A methionine in a loop, with acidic residues nearby, marked the binding site on the target, the mRNA interferase YafO from Marinobacter. The site also took in an N-terminal strand and the C-terminal helix.

Target sequence: MVAVFTSKIIDGAVPEGQLKELVEDFREYKSTGRRPDSFGRDVPYDSDVTLKIIRDEEVQHIHLKEAESDWPIRAMQFQMTSDCHLLYCQGAMNDDHYLLIAILKPNAHDLARDNNVMYQVGKVAERFRSIY

Starting minibinder, 93 residues: VSEKRRNLSLARQITLSTARAKLLEKAKAVSRELKKAQRRAEREGHTDELVAKIATLKAQRAPLKAAIFKLNDELGMSEEKAARDSAKKKTFD

The two are predicted to dock like this:
């Protein structure tokens, strides 16, 4: 059974009701493979500038649909991009455990280049993955 | 905070933490290979070769997880202390 955890970062940034809904959508997504309408591209960070800790702890991000997003009905998930990203990781030893770490917005691509932000994300992922 | 960890000598804490770190790195490496094999099986089909490889990787990971769990207990790092369940939400500290 898929277990979804939330970090203190995301707990502090997202109102409880919206966070609960996000957690439920994420759990269904990983449990069933059915994509929630708000979830787009879901990929790791793998660029030349990606911090080693982000790469080693396999932090991934889901592009979240923004009000301005124009995702055609027939678009492939990989094509569904946005500037609002949900960062998460899977457990290192428990394949059904996930941690929702942070939401990067409004300029998620720029925020992901901020090494202070991404190092904090990486350290949270590292601690989770050292236990789960 | 666990009283068990307070009772360990510093030398013992370092020894156990070093052993745990080595086991954790091995477990992460096995999990990376397991994830790669699982993704390939989803993409290309669950051939006998991939099914066997996945089973082997799981068998390699199981004792590493057990050893880490035992060390967590000795070091006072239980899973119950790392996360709190509150009213339908799991917060990771």
């Amino acid at each position: 059974m898929v277990a979804v955890f939330t970090s203190k970062i995301i707990d502090g940034a997202v109102p409880e009701g919206q966070l609960k809904e996000l957690v439920e959508d994420f759990r269904e997504y990983k449990s069933t493979g059915r994509r929630p309408d708000s979830f787009g591209r879901d990929v790791p960070y793998d660029s030349d500038v990606t911090l080693k800790i982000i790469r080693d702890e396999e932090v991934q991000h889901i592009h979240l649909k923004e009000a301005e997003s124009d995702w055609p009905i027939r678009a492939m998930q990989f094509q569904m991009t946005s500037d609002c990203h949900l960062l998460y990781c899977q457990g290192a030893m428990n394949d059904d455990h996930y941690l929702l770490i942070a939401i990067l917005k409004p300029n998620a691509h720029d925020l992901a280049r901020d090494n202070n932000v991404m190092y904090q994300v990486g350290k949270v992922a590292e601690r989770f993955r050292s236990i789960y | 905070v666990s009283e068990k960890r307070r009772n360990l000598s510093l030398a013992r804490q370092i020894t156990l933490s070093t052993a745990r770190a080595k086991l954790l790195e091995k477990a992460k490496a096995v999990s990376r290979e397991l994830k790669k094999a699982q993704r390939r099986a989803e993409r290309e089909g669950h051939t006998d070769e991939l099914v066997a490889k996945i089973a082997t990787l799981k068998a390699q990971r199981a004792p590493l997880k057990a050893a880490i769990f035992k060390l967590n207990d000795e070091l006072g790092m239980s899973e119950e202390k790392a996360a709190r369940d509150s009213a339908k939400k799991k917060t990771f500290d």

At the start, binder helices 2 and 3 surrounded that methionine, target Met93, while binder Lys90 and Phe92 paired with target Thr6 through backbone hydrogen bonds. Each design was made from the best one so far, called the template. Every structure and binding outcome here came from computational prediction, not measurement.

## Design 1: two changes in helix 2

Lys28Arg + Ser31Glu was predicted to be strongly deleterious. In the template, Lys28 formed a salt bridge with target Glu57, and Ser31 hydrogen-bonded to the backbone of target Ala92. The variant could not be placed reliably. Nearby target acids may have repelled the glutamate, but the two effects were not separated.

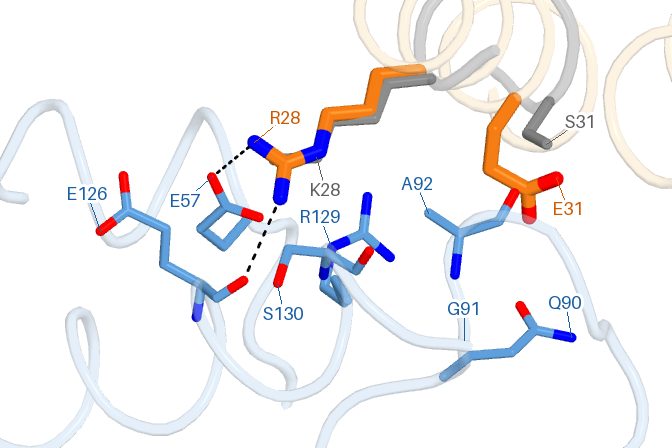
Lys28Arg + Ser31Glu, with old side chains gray, new ones orange, and target residues, including Glu57, Ala92 and Arg129, blue. These views use one predicted model apiece and draw its polar contacts as dashes; some don't hold up in repeat predictions, and the text doesn't count them.

## Design 2: alanine at position 38

Gln38Ala was predicted to be beneficial and became the template. The helix 2 glutamine had only grazed target Asp95, and alanine made no lasting contact. Elsewhere, binder Lys90 reached target Ala3, while binder Thr91 lost its hydrogen bond to target Asp11. These shifts did not clearly explain the gain.

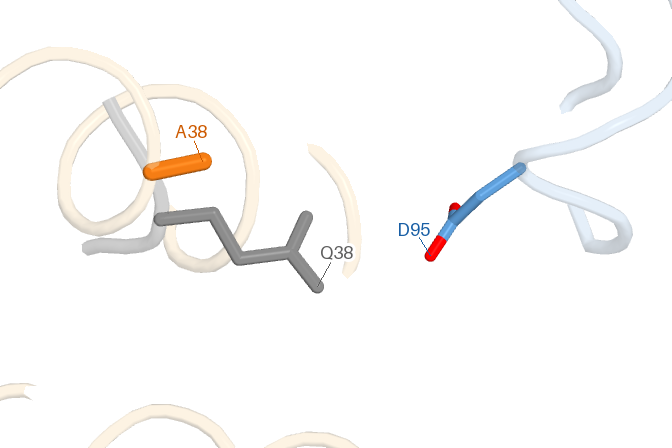
Gln38Ala beside target Asp95.

## Design 3: helices 3 and 4

With Arg61His + Lys81Met, the design was predicted to bind better, and both changes were carried forward. In helix 3, His61 traded a salt bridge with target Asp95 for a hydrogen bond to the backbone of target Ala92. In helix 4, Met81 lay against target Ile131 and Tyr132, where lysine had made no stable contact. That added hydrophobic packing was a plausible cause, though neither change was tested alone.

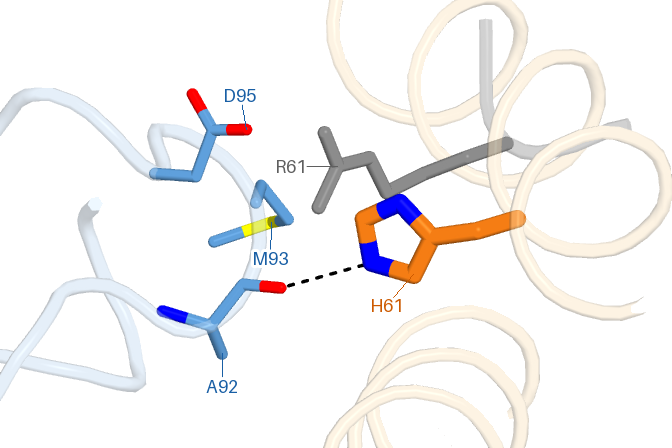
Arg61His with target Ala92, Met93 and Asp95.

## Design 4: asparagine at position 65

Lys65Asn was predicted to be deleterious. Both residues, from helix 3, touched target Met93 and hydrogen-bonded to its backbone, so the contacts left the loss unexplained. Lysine's length or positive charge may have mattered.

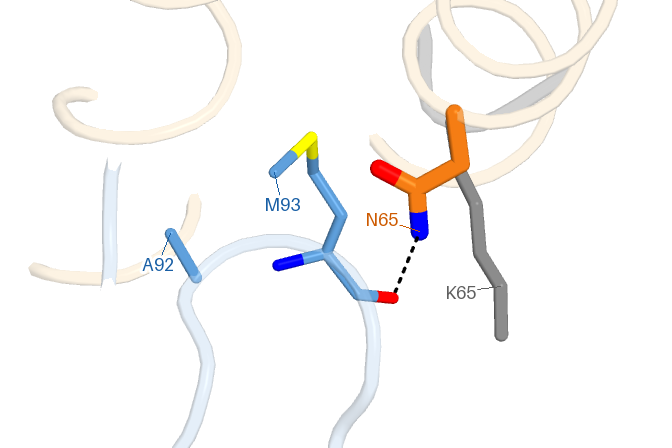
Lys65Asn next to target Ala92 and Met93.

## Design 5: helix 3 and the strand

The Lys65Met + Thr91Lys design was predicted to bind worse. Met65 still rested on target Met93 but could not donate lysine's hydrogen bond. Binder Thr91 had regained its hydrogen bond to target Asp11 in this template, whereas Lys91 only brushed that residue and target Thr6. Either lost bond could have contributed.

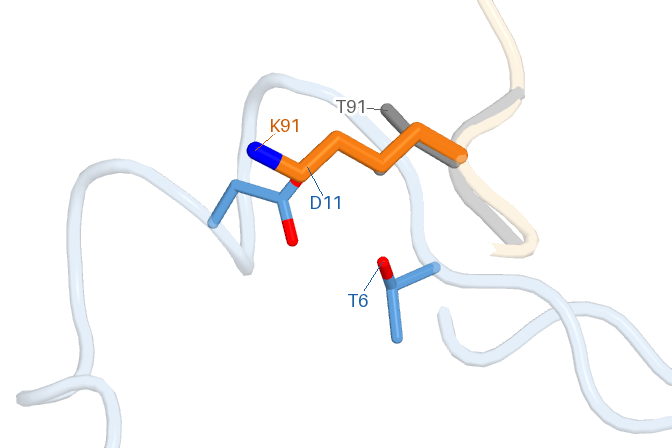
Thr91Lys with target Thr6 and Asp11.

## Design 6: glycine and tyrosine

For Arg39Gly + Phe92Tyr, the predicted effect was deleterious. Gly39 gave up a contact with target Pro44, and glycine generally destabilizes helices. In the strand, Tyr92 gained a hydrogen bond to the backbone of target Arg127 but lost phenylalanine's packing against target Leu99 and Ile131. A hydroxyl may have suited this hydrophobic patch poorly, though the glycine could also have been responsible.

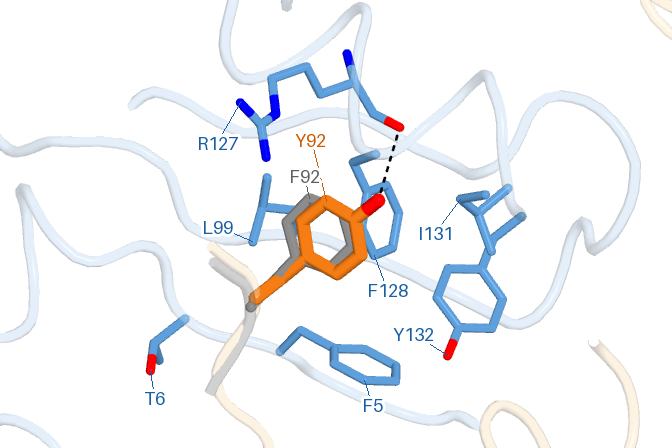
Phe92Tyr among target Phe5, Leu99, Arg127, Phe128, Ile131 and Tyr132.

## Design 7: positions 28 and 61

Lys28Arg + His61Asn gave a design predicted to bind worse. Arg28 kept the salt bridge with target Glu57 but sat near the like charge of target Arg129, against which lysine had packed. Asn61 lost histidine's contacts with target Ala92 and Met93. Repulsion, a looser hold on that loop, or both could have been the cause.

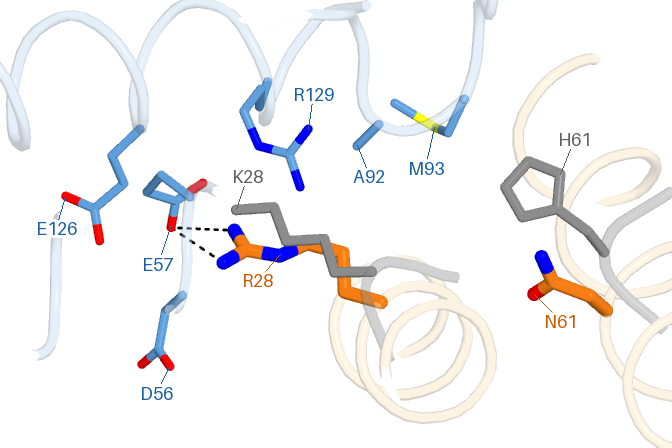
Lys28Arg + His61Asn with target Glu57, Ala92, Met93 and Arg129.

## Design 8: threonine and glutamate

Ile68Thr + Lys90Glu was predicted to be deleterious. Thr68 in helix 3 still met target Met93, though threonine offers less nonpolar surface. Glu90 kept the backbone pairing and formed a salt bridge with target Arg27, but no longer lay across target Ala3, Val4 and Phe5. The new ion pair apparently did not offset the combined losses.

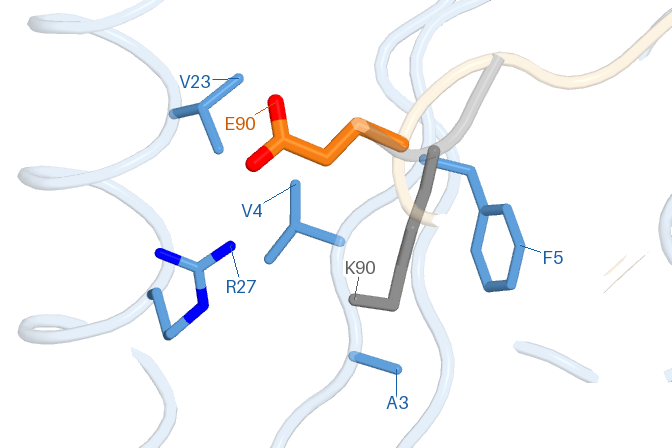
Lys90Glu near target Ala3, Val4, Phe5 and Arg27.

## Design 9: a ring at position 24

Leu24Phe was predicted to be neutral, so leucine stayed. From helix 2 it had touched target Met93 and Ser130, and the larger ring also reached target Arg129, Ile131 and Tyr132. Binder Ser31 and Arg32, however, lost contacts with target Glu58, so gains and losses may have cancelled.

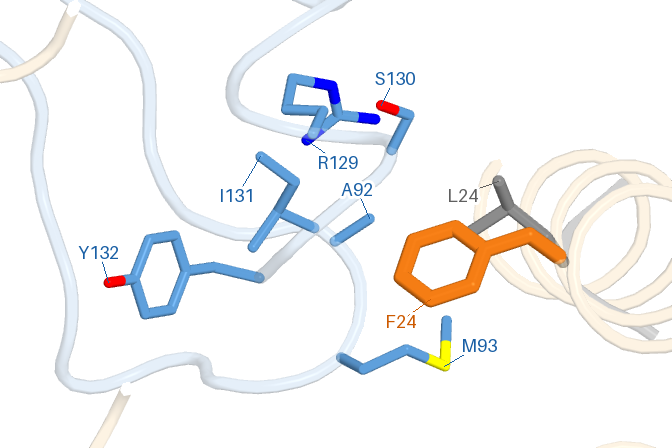
Leu24Phe with target Met93 and Arg129 through Tyr132.

## Design 10: leucine at position 32

Predicted binding was about the same with Arg32Leu, which was not kept. Arginine had hydrogen-bonded to the backbone of target Asp56 and leaned on target Glu58. Leucine stayed against Glu58 and bonded to it through its own backbone, while binder Lys35 gained a salt bridge there, perhaps compensating.

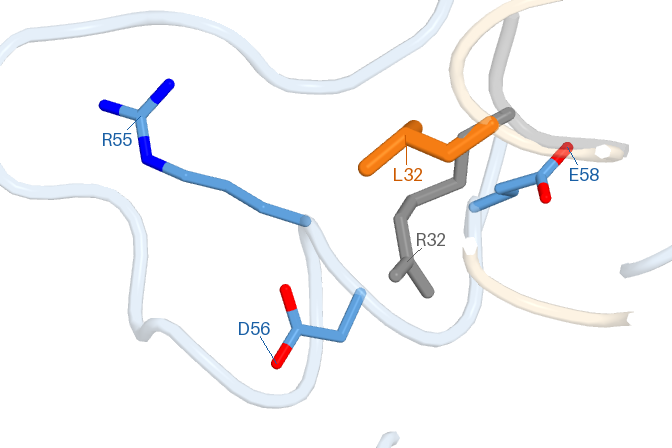
Arg32Leu beside target Arg55, Asp56 and Glu58.

## Design 11: positions 31 and 65

The design carrying Ser31Ala + Lys65Glu was predicted to bind far worse, and no trustworthy complex emerged. In the template, Ser31 hydrogen-bonded to target Glu58, and Lys65 to the backbone of target Met93. Neither new side chain could donate such a bond, and an added negative charge probably suited this acidic region poorly.

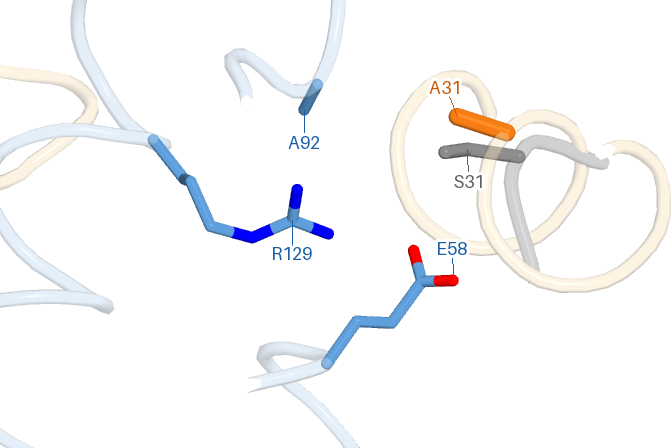
Ser31Ala, laid onto the earlier design's pose, with target Glu58, Ala92 and Arg129.

## Design 12: positions 20 and 90

Arg20Tyr + Lys90Leu was predicted to be severely deleterious. Arg20 in helix 2 had bonded to the backbone of target Ser130, and Lys90 had covered target Ala3 through Phe5. Disturbing both regions may have been too much, but without a dependable model of the complex, the cause remained uncertain.

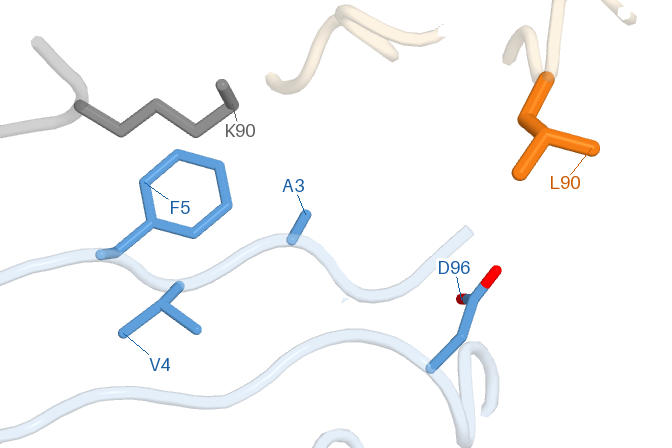
Lys90Leu, laid onto the earlier design's pose, with target Ala3, Val4, Phe5 and Asp96.

## Design 13: two arginines

Ser31Arg + His61Arg was predicted to be beneficial, and the pair entered the template. Where serine had hydrogen-bonded to target Glu58, Arg31 formed salt bridges with target Glu58 and Asp95, hydrogen-bonded to target Gln90 and the Gly91 backbone, and rested on target Ala92. Arg61, the starting residue restored, lost histidine's packing on target Met93 but kept the Ala92 bond and recovered the Asp95 salt bridge.

Arginine's long reach and several hydrogen-bond donors plausibly suited these acids and backbone carbonyls, even though Arg31 lay near the positive target Arg129. The credit belonged to the pair.

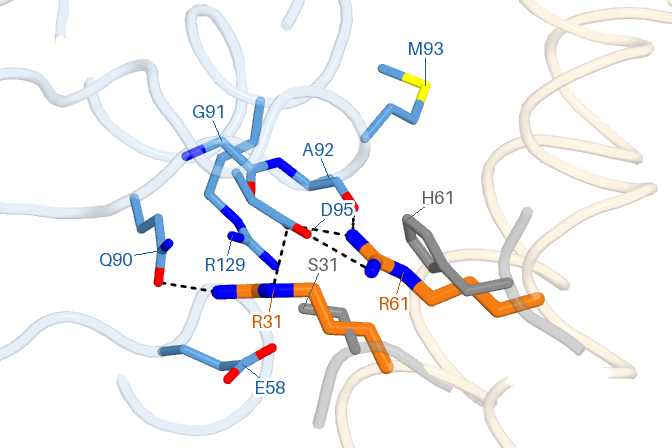
Ser31Arg + His61Arg with target Glu58, Gln90 through Met93, Asp95 and Arg129.

## Design 14: helix 4 and the tail

The prediction for Arg84Met + Asp93Asn was neutral, and the template stood. Met84 touched target Phe5 as arginine had. Asn93, like aspartate, lay against target Lys8 and bonded through its backbone to target Arg127. These contacts did not seem to require charged side chains.

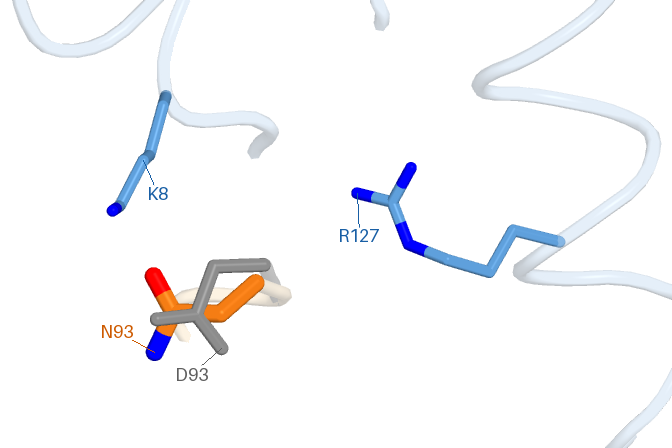
Asp93Asn with target Lys8 and Arg127.

## Design 15: glutamine at position 92

Phe92Gln was predicted to be deleterious. The ring had nestled among target Phe5, Arg127, Phe128, Ile131 and Tyr132. Polar glutamine held none of these contacts, nor the backbone pairing with target Thr6, and binder Lys90 lost its packing too. This suggested that the ring anchored the whole strand.

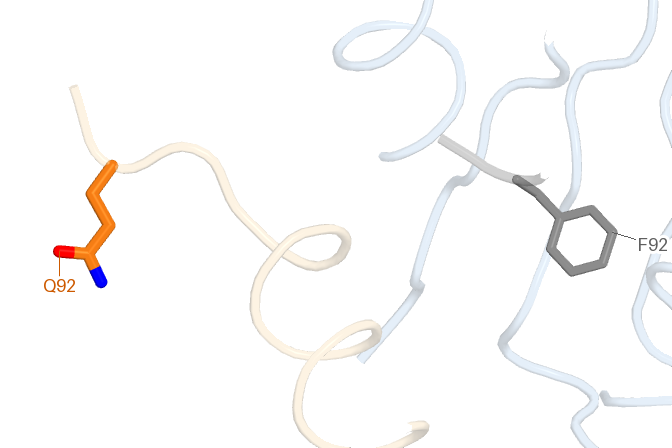
Phe92Gln, with the old binder laid onto the new pose and no target residue close enough to draw.

## Design 16: tryptophan at position 90

With Lys90Trp, the design was predicted to bind worse. Tryptophan preserved lysine's contacts with target Ala3 through Thr6, but binder Phe92 lost touch with target Tyr132. The added bulk may have shifted the strand, or the missing charge may have mattered.

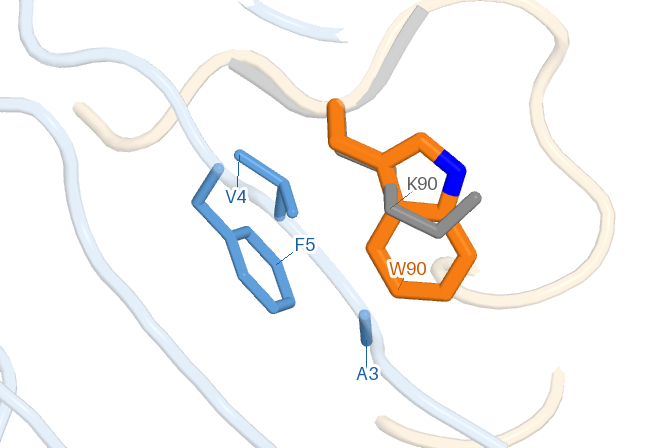
Lys90Trp alongside target Ala3, Val4 and Phe5.

## Design 17: a loop and the strand

His46Tyr + Lys90Pro was predicted to be deleterious. Loop position 46 made no persistent target contact with either residue. Pro90 retained target Phe5 and a backbone bond to target Thr6, but lost target Ala3 and Val4. Its short, rigid ring was the likelier cause, though it was not tested alone.

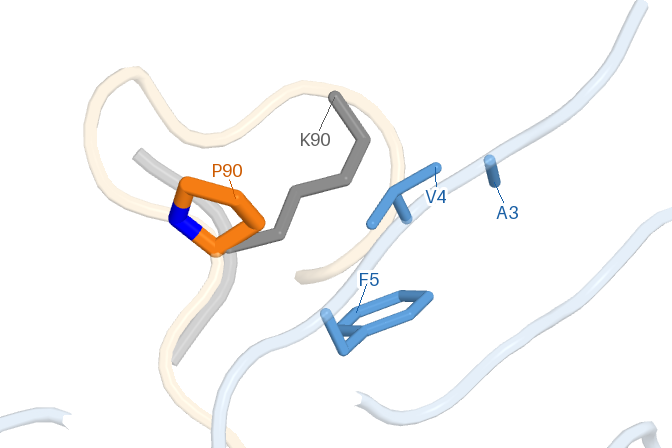
Lys90Pro with target Ala3, Val4 and Phe5.

## Design 18: arginine at position 90

Lys90Arg was predicted to be neutral and was not adopted. Arginine reproduced lysine's packing and backbone pairing, despite approaching the like charge of target Arg27. Since designs with glutamate, leucine, tryptophan or proline here all fared worse, a long, flexible, positive side chain seemed preferred, although only tryptophan and arginine were tested alone.

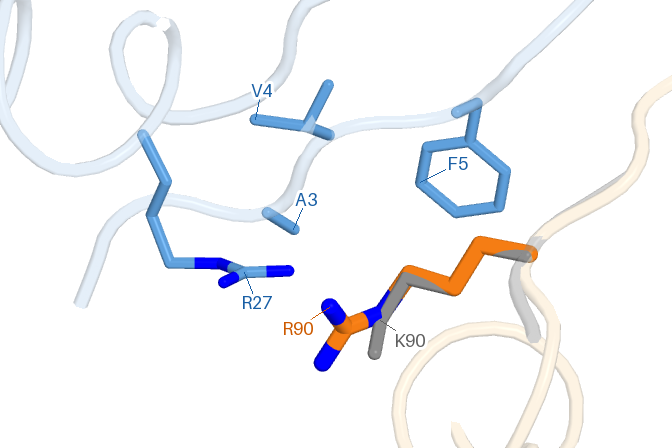
Lys90Arg near target Ala3, Val4, Phe5 and Arg27.

## What the target favored

Design 13 was the best overall and was predicted to bind far better than the start. It carried Ser31Arg + Gln38Ala + Lys81Met, with position 61 back at arginine.

Final sequence: VSEKRRNLSLARQITLSTARAKLLEKAKAVRRELKKAARRAEREGHTDELVAKIATLKAQRAPLKAAIFKLNDELGMSEEMAARDSAKKKTFD

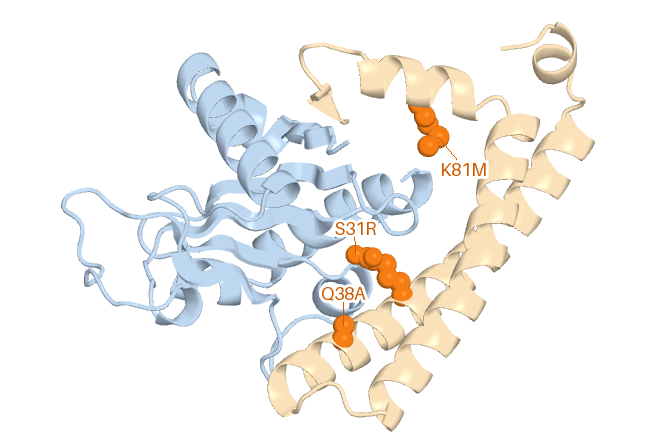
The final complex, with the target pale blue, the binder pale orange, and side chains that differ from the start as orange spheres.

Around the target's Met93 loop, the predictions favored long, positive hydrogen-bond donors: binder Lys28, Arg31 and Arg61 for target Glu57, Glu58 and Asp95, and binder Lys65 for the loop backbone. Nonpolar binder Leu24, Ile68 and Phe69 surrounded the methionine itself.

At the target's two termini, they favored a paired binder strand with lysine or arginine at 90 and phenylalanine at 92, possibly helped by hydrophobic Met81 and by Arg20 bonding to the target backbone.

The predictions argued against a polar residue at binder position 92, asparagine at 65 and tryptophan at 90, and, less directly, against glutamate at 31, 65 or 90. Extra contacts alone, as with binder Phe24, did not ensure better predicted binding.